# Mutating a minibinder against a rhodanese domain-containing protein

The target is a rhodanese domain-containing protein from the Terrabacteria group.

Target sequence: MTRTVLFVCEHGAFRSRIAAAYFNAAAPKGWRALSAGRDPQAEVSARLEPLLTGTPAAEHLESDPPRGVAAVLSDRVIAIDCMLDGADLWVTEAQADQALRDEIAERTGELLRELGARHIRTPGPTSMPCL

Starting binder sequence: NLAKKFQKVLQKYEDEMLRLLKLIKKADPKDRRKYMKEFLRTMKEWSKEDKALKALLKANPSDRTVREVYKEVKKDLDKIDKKYSKLMKKYGPE

The two are predicted to dock like this:
């Protein structure tokens, strides 16, 4: 019924959660996102919630602690800055948290458009001036 | 043979990935981040060729050469993955 995009980063505590939150804020019909870590750490990064405050993604942050890749059955796997066989790979260029957040949001918007999201439901930095 | 051509290209990327892992191991923190990004970019190119090889396998599931090439490529990646994982435990991001 609902298909899952699994975003994966090294620890499942930051990058992947940013992507999942932005995805779920604009998820196309029949899709949802979850996050995972290659080597999950115990807790979500303390930097995550403050970084997303005031963005559309804030209300879509996952509440669960970081999970391993094997814990989720998924239809599409996106690795962010980590090695994972079978995943599409995103290599980020930004180093500062806000620039990194925005880069991930932009890439997530591209994915949402690829999955057939209508433009009124997938506002990217360059897609709709009136958001 | 098409499978062997894919294997040759994949091996070239795999050799570059292994070279980068050696550089990551001995690098200063600044250079390590650079080499990690280069490793991931090389992995991204490897993945494009691997996807084409997987498609070839799917189209020719009984072709012995295609199966053996795919098995060898998978074995090579597992070796790289183990080395990468060890380095990430030591030098992981953030």
């Amino acid at each position: 019924m609902t298909r899952t995009v699994l975003f994966v980063c090294e620890h499942g505590a930051f990058r992947s959660r940013i992507a999942a939150a932005y995805f779920n804020a604009a998820a196309p019909k029949g899709w949802r996102a979850l996050s995972a870590g290659r080597d999950p750490q115990a807790e979500v990064s303390a930097r995550l919630e403050p970084l997303l405050t005031g963005t559309p993604a804030a209300e879509h942050l996952e509440s669960d602690p970081p999970r391993g890749v094997a814990a989720v059955l998924s239809d599409r796997v996106i690795a962010i800055d980590c090695m994972l066989d079978g995943a599409d790979l995103w290599v980020t260029e930004a180093q500062a948290d806000q620039a990194l957040r925005d880069e991930i949001a932009e890439r997530t918007g591209e994915l949402l458009r690829e999955l057939g999201a209508r433009h009124i439901r997938t506002p990217g930095p360059t897609s709709m001036p009136c958001l | 043979n098409l499978a062997k051509k894919f294997q040759k290209v994949l091996q070239k990327y795999e050799d570059e990935m292994l070279r980068l892992l050696k550089l990551i191991k001995k690098a200063d923190p600044k250079d390590r981040r650079k080499y990690m990004k280069e490793f991931l970019r090389t992995m991204k190119e490897w993945s494009k060729e691997d996807k084409a090889l997987k498609a070839l396998l799917k189209a020719n599931p009984s072709d012995r050469t295609v199966r053996e090439v795919y098995k060898e490529v998978k074995k090579d990646l597992d070796k790289i993955d183990k080395k990468y994982s060890k380095l990430m435990k030591k030098y992981g991001p953030e």

Nothing here is measured; every structure and outcome is a computed prediction.

## 1. R41V

Q: Is there any binding benefit from R41V?

A: No predicted benefit, and no harm. In binder helix 2, Arg41 forms a salt bridge with target Glu93, whereas valine only grazes target Val91. Binder Lys37 switches its bridge from target Asp81 to Glu93, perhaps compensating. The starting design remains the baseline, the best design so far, from which each mutant is made.

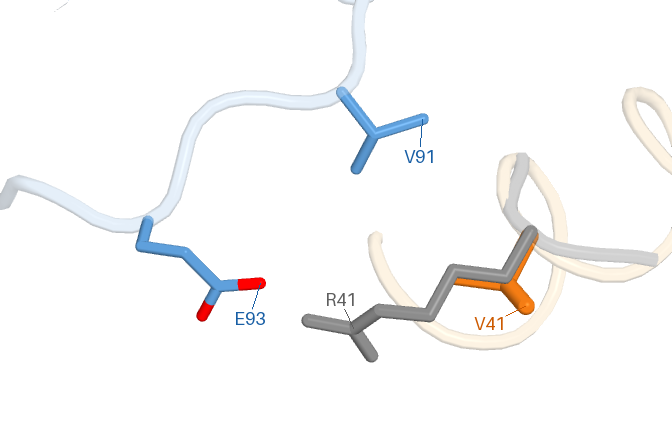
R41V near target Val91 and Glu93, with the old side chain gray, the new one orange and target residues blue. In every panel, a dashed line is a polar contact in that particular model; the description keeps to bonds found in a majority of the models.

## 2. D81E

Q: Does D81E bring about stronger binding than the baseline's?

A: Yes, stronger binding is predicted. In binder helix 3, glutamate keeps aspartate's salt bridge with target Arg38 and its packing against target Met83. Binder Tyr84 gains a hydrogen bond to target Glu10, so the longer side chain may let its neighbors settle more favorably. D81E joins the baseline.

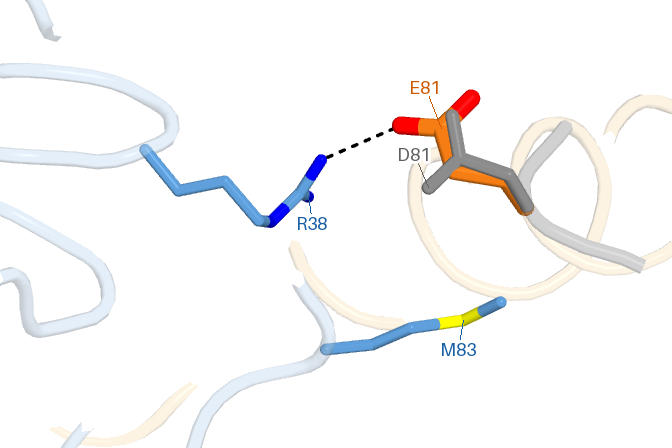
D81E with target Arg38 and Met83.

## 3. I80V/Y84M/G92L

Q: Which binds more tightly, the I80V/Y84M/G92L mutant or the baseline?

A: The baseline, by a wide predicted margin. Binder Tyr84 lies against target Arg38 and Met83 and hydrogen-bonds to target Glu10 and the Met83 backbone. Methionine, lacking the ring and hydroxyl, keeps none of this. Shortening binder Ile80 also loosens contact with Met83, while Leu92 in the binder's tail finds no lasting partner. Their separate effects are unknown.

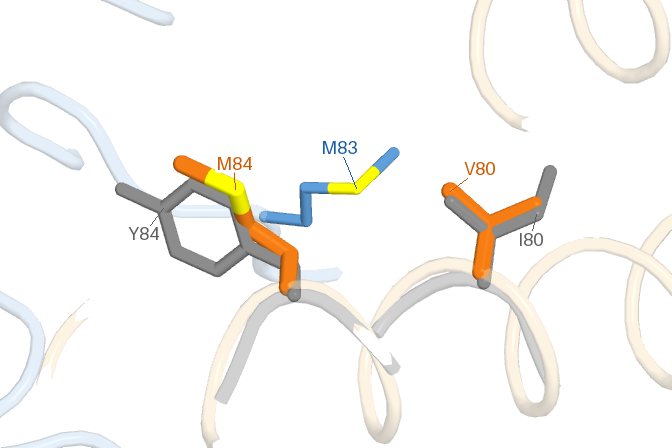
Y84M and I80V near target Met83, with the old binder overlaid on the new pose.

## 4. R41H

Q: Does R41H confer improved recognition of the target?

A: No; predicted recognition is about the same. Like binder Arg41, histidine rests against target Val91, and it replaces the salt bridge to target Glu93 with a hydrogen bond. Together with R41V, this suggests that the position needs no positive charge. The baseline keeps arginine.

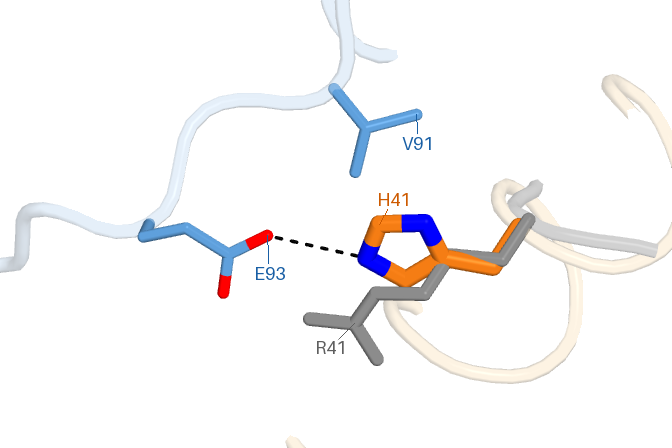
R41H with target Val91 and Glu93.

## 5. K44Q/K74E/E81S

Q: Does K44Q/K74E/E81S offer any binding benefit?

A: None; it is a large predicted liability. Binder Lys74 pairs with target Asp85, so glutamate there probably turns attraction into repulsion. Binder Ser81 still touches target Met83 but cannot form a salt bridge with target Arg38. Binder Gln44 trades a hydrogen bond to the target's Leu89 backbone for packing against Val91, and binder Tyr84 loses its hydrogen bonds. Any of these may contribute.

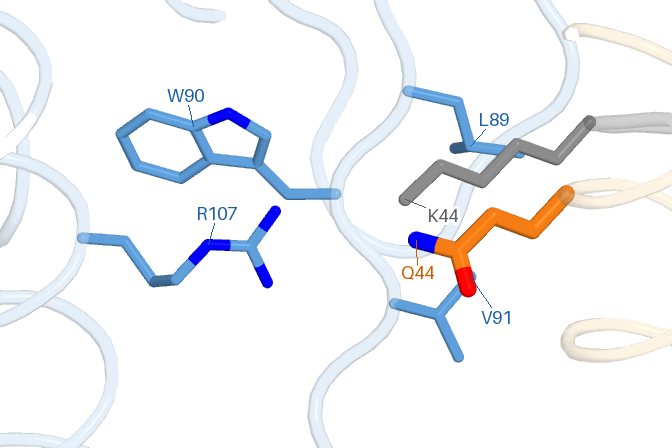
K44Q with target Leu89, Trp90, Val91 and Arg107.

## 6. R33F/M43H/L77A

Q: Does R33F/M43H/L77A strengthen binding over the baseline?

A: No, predicted binding weakens sharply. Alanine loses binder Leu77's contacts with target Met83 and Asp85. The more polar binder His43 keeps target Met83 but loses Leu89, and binder Phe33 gives up arginine's hydrogen bond to target Gln95. Thinner hydrophobic cover around Met83 is a plausible cause, though no mutation is isolated.

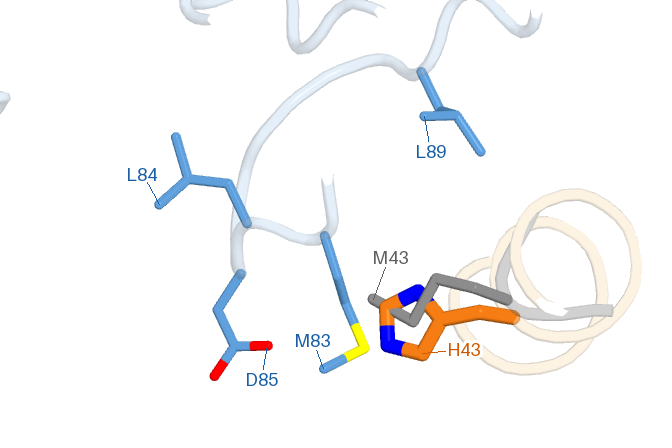
M43H with target Met83, Leu84, Asp85 and Leu89.

## 7. K37L/F39M/E81Y

Q: Compare K37L/F39M/E81Y with the baseline: which binds more tightly?

A: The baseline is predicted to bind far more tightly. Leucine sits against target Asp81 and Val91 but cannot reproduce binder Lys37's salt bridge to that aspartate or its hydrogen bonds to target Thr92. Binder Met39 loses phenylalanine's contact with target Met83, and binder Tyr81 loses the bridge to target Arg38. The whole binder also shifts, making the causes hard to separate.

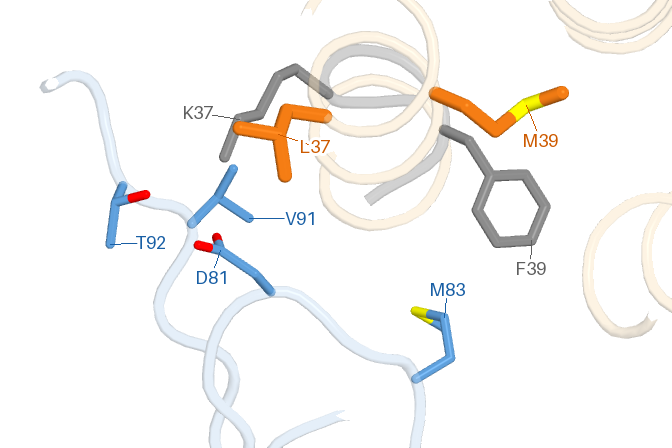
K37L and F39M with target Asp81, Met83, Val91 and Thr92.

## 8. F39Y/L40F/E94D

Q: Does F39Y/L40F/E94D improve recognition of the target?

A: No, predicted recognition is much worse. The mutant cannot be placed reliably on the target, so its contacts are unknown. In the baseline, binder Phe39 touches target Met83, binder Leu40 nestles among target Asp81, Cys82, Leu89 and Val91, and binder Glu94 reaches target Ser45 and Arg47. Crowding by the larger side chains, or aspartate's shorter reach, is only a guess.

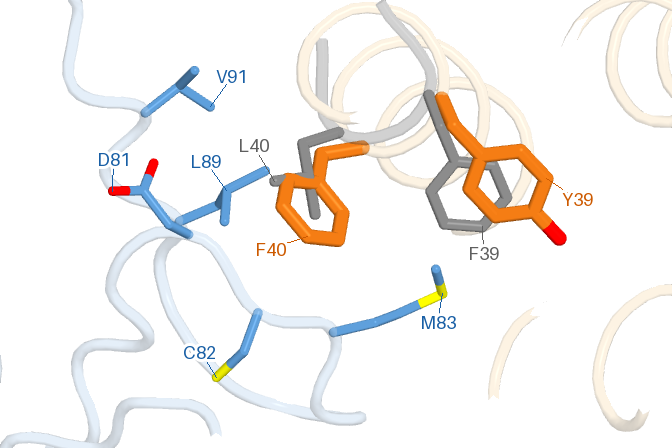
L40F and F39Y with target Asp81, Cys82, Met83, Leu89 and Val91.

## 9. R33E/M88I/G92E

Q: Is there any binding benefit from R33E/M88I/G92E?

A: None; a heavy loss is predicted. Binder Glu33 loses arginine's hydrogen bond to target Gln95. Binder Ile88 still meets target Glu10, and binder Glu92, like glycine, only brushes target His11. These local changes hardly explain the outcome. The cost may be indirect, since binder Tyr84 loses its hold on target Glu10 and Arg38.

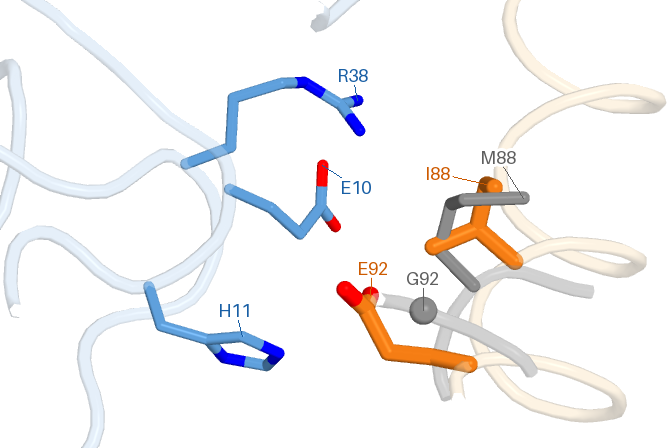
M88I and G92E with target Glu10, His11 and Arg38.

## 10. P93Q

Q: Does P93Q bring about stronger binding than the baseline's?

A: No; predicted binding roughly matches it. This residue in the binder's tail hydrogen-bonds to target His11 through its backbone, which glutamine also does. A new hydrogen bond to the target's Asp81 backbone appears, while that between binder Arg33 and target Gln95 disappears. The baseline keeps proline.

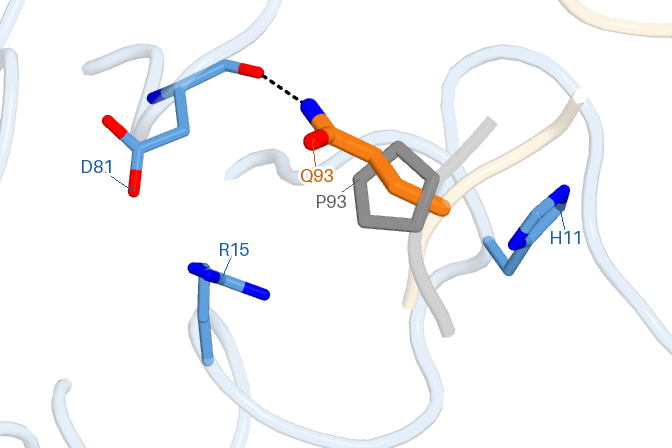
P93Q with target His11, Arg15 and Asp81.

## 11. L77V

Q: Which holds the target more tightly, the L77V mutant or the baseline?

A: The baseline, by a large computed margin. Binder Leu77 extends from helix 3 to target Met83 and Asp85, whereas the shorter valine scarcely reaches Met83. Binder Lys44 and Tyr84 also lose hydrogen bonds. This single mutation suggests that being hydrophobic is not enough here: leucine's reach and shape seem to matter.

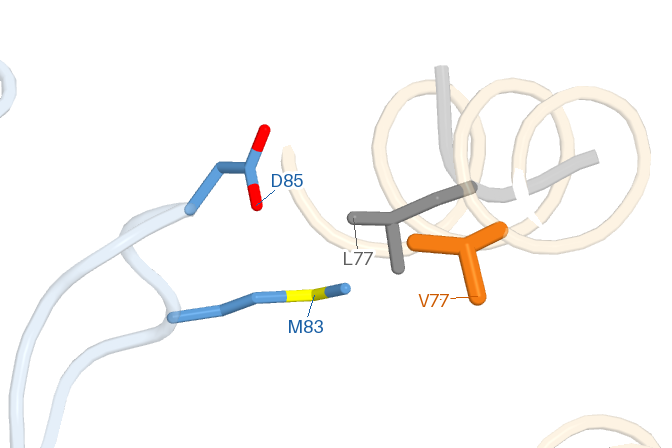
L77V with target Met83 and Asp85.

## 12. R33T

Q: Does R33T confer improved recognition of the target?

A: No; predicted recognition is essentially unaffected. Threonine gives up binder Arg33's hydrogen bond and packing with target Gln95, and binder Glu81 loses its bridge to target Arg38. Neither interaction appears essential in this setting. Arginine stays in the baseline.

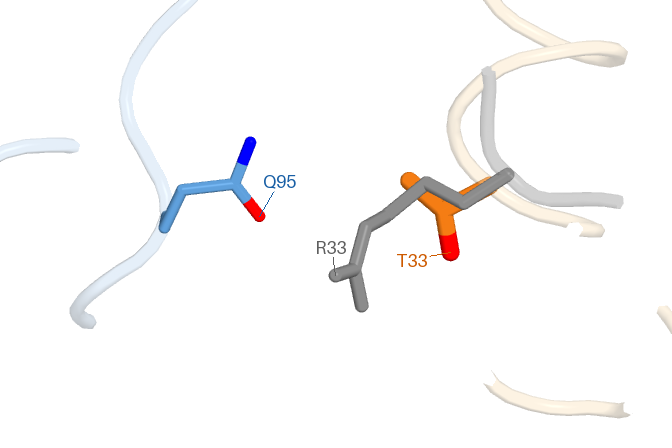
R33T with target Gln95.

## 13. K74D/K89Y/E94Y

Q: Does binding benefit from K74D/K89Y/E94Y?

A: No, the combination is a major predicted liability. Binder Lys74, Lys89 and Glu94 form salt bridges with target Asp85, Asp39 and Arg47, respectively, and all are lost. The tyrosines make little contact, and binder Asp74 puts a negative charge beside target Asp85. Lost charge complementarity is the likely explanation.

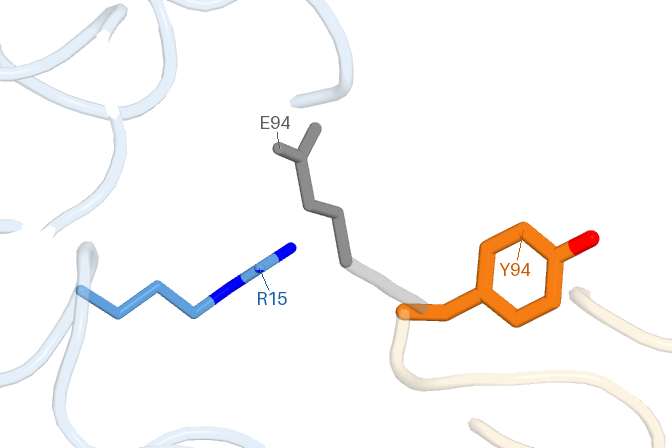
E94Y near target Arg15, with the old binder overlaid on the new pose.

## 14. S85W

Q: Does S85W produce stronger binding than the baseline's?

A: No, modelled binding weakens greatly. Binder Ser85, in helix 3, hydrogen-bonds to target Arg38. Tryptophan instead presses against target Arg38 and Met83, and binder Glu81 loses its salt bridge. The bulky ring probably disturbs the arginine's polar surroundings more than its packing can repay.

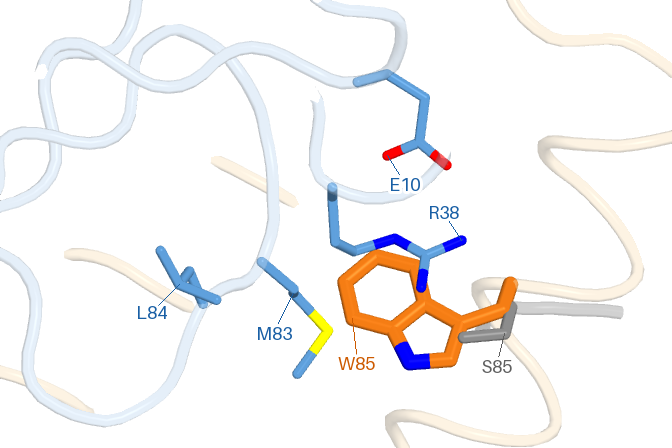
S85W with target Glu10, Arg38, Met83 and Leu84.

## 15. K44Q/S85E/P93Q

Q: Compare K44Q/S85E/P93Q with the baseline: which binds more tightly?

A: Neither; they look equivalent in the prediction. Binder Gln44 keeps the hydrogen bond to the target's Leu89 backbone and removes a positive charge near target Arg107. Binder Glu85 bridges to target Arg38 as binder Glu81 lets go, perhaps merely exchanging partners. Binder Gln93 loses contact with target His11. The baseline is unchanged.

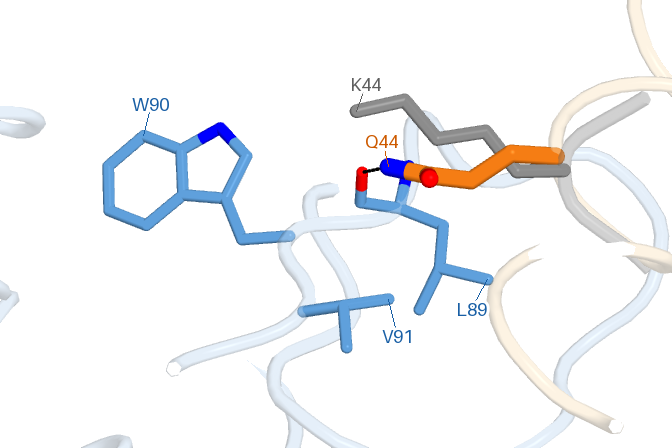
K44Q with target Leu89, Trp90 and Val91.

## 16. E14L/M17L/S85D

Q: Does E14L/M17L/S85D improve recognition of the target?

A: No, predicted recognition worsens markedly. Binder Asp85 replaces serine's hydrogen bond to target Arg38 with a salt bridge, but binder Glu81 now lies near the like-charged target Asp85. Binder positions 14 and 17, in helix 1, have no stable target contact before or after. Crowded negative charges or altered packing within the binder could be responsible.

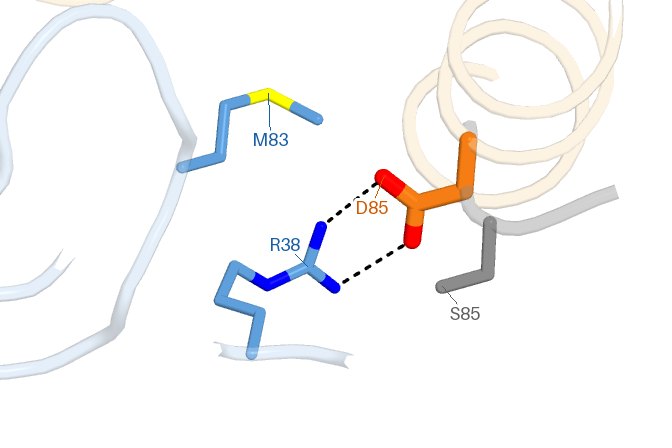
S85D with target Arg38 and Met83.

## 17. K44M/K74H/Y84W

Q: Is there any binding benefit from K44M/K74H/Y84W?

A: None; the predicted penalty is large. Binder Met44 touches target Val91 but loses the hydrogen bond to the target's Leu89 backbone, and binder His74 loses the bridge to target Asp85. Binder Trp84 still leans on target Met83, without tyrosine's hydrogen bonds. Packing alone seems a poor substitute for this set of polar contacts.

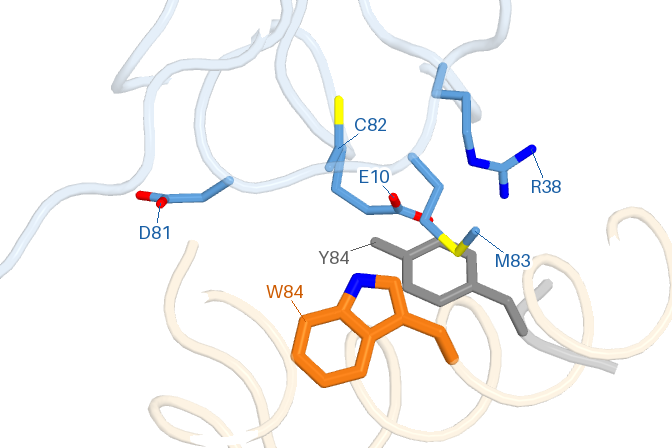
Y84W with target Glu10, Arg38, Asp81, Cys82 and Met83.

## 18. V9T/M36Y/M43F

Q: Does V9T/M36Y/M43F bring about stronger binding than the baseline's?

A: Yes, stronger binding is predicted. In helix 2, binder Met36 has no lasting target contact, but tyrosine hydrogen-bonds to the target's Asp81 backbone. Binder Phe43 covers target Met83 and Leu84, where methionine touches Met83 and Leu89. Binder position 9, in helix 1, stays out of contact. The new bond and aromatic packing may both help, though neither is tested alone. All three mutations are kept.

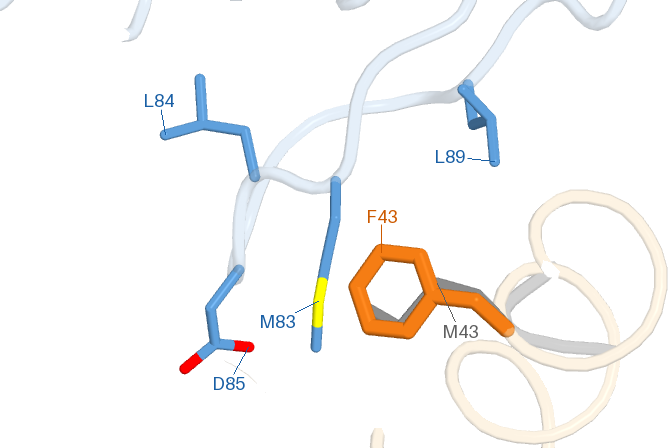
M43F with target Met83, Leu84, Asp85 and Leu89.

## What this target wants

The best design overall is V9T/M36Y/M43F/D81E, whose interface is predicted with confidence.

Final binder sequence: NLAKKFQKTLQKYEDEMLRLLKLIKKADPKDRRKYYKEFLRTFKEWSKEDKALKALLKANPSDRTVREVYKEVKKDLDKIEKKYSKLMKKYGPE

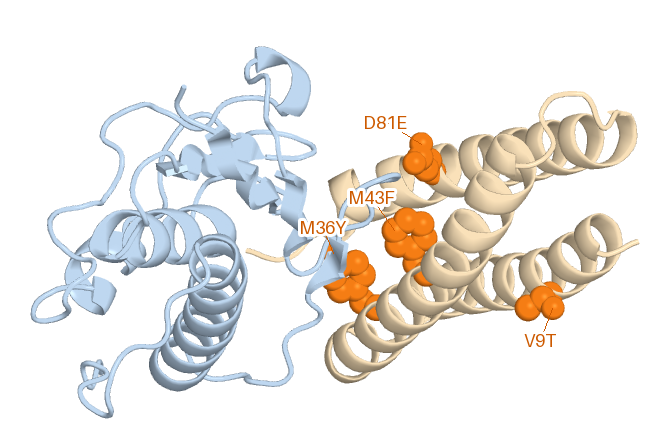
The final complex, with the target pale blue, the binder pale orange and side chains that differ from the start as orange spheres.

The predictions favor a hydrophobic cradle around target Met83, built from binder Phe39, Phe43, Leu77, Ile80 and Tyr84, with Leu40 packed alongside. The evidence is most direct for leucine at 77, since the other positions change only in combinations.

Around this core, they favor hydrogen bonds to the target backbone from binder Tyr36, Lys37, Tyr84 and lysine or glutamine at 44. They also favor complementary charges: binder Lys37, Lys74, Lys89 and Glu94 opposite target Asp81, Asp85, Asp39 and Arg47, respectively. Glutamate is preferred to aspartate at binder position 81, although its bridge to target Arg38 is absent from the final design, where binder Ser85 supplies a small polar partner.

Binder position 41 tolerates valine or histidine, 33 threonine, and 93 glutamine. The predictions argue against shortening binder Leu77 or placing tryptophan at binder position 85 and, less directly, against replacing binder Tyr84 or setting an acidic side chain at binder position 74, opposite target Asp85.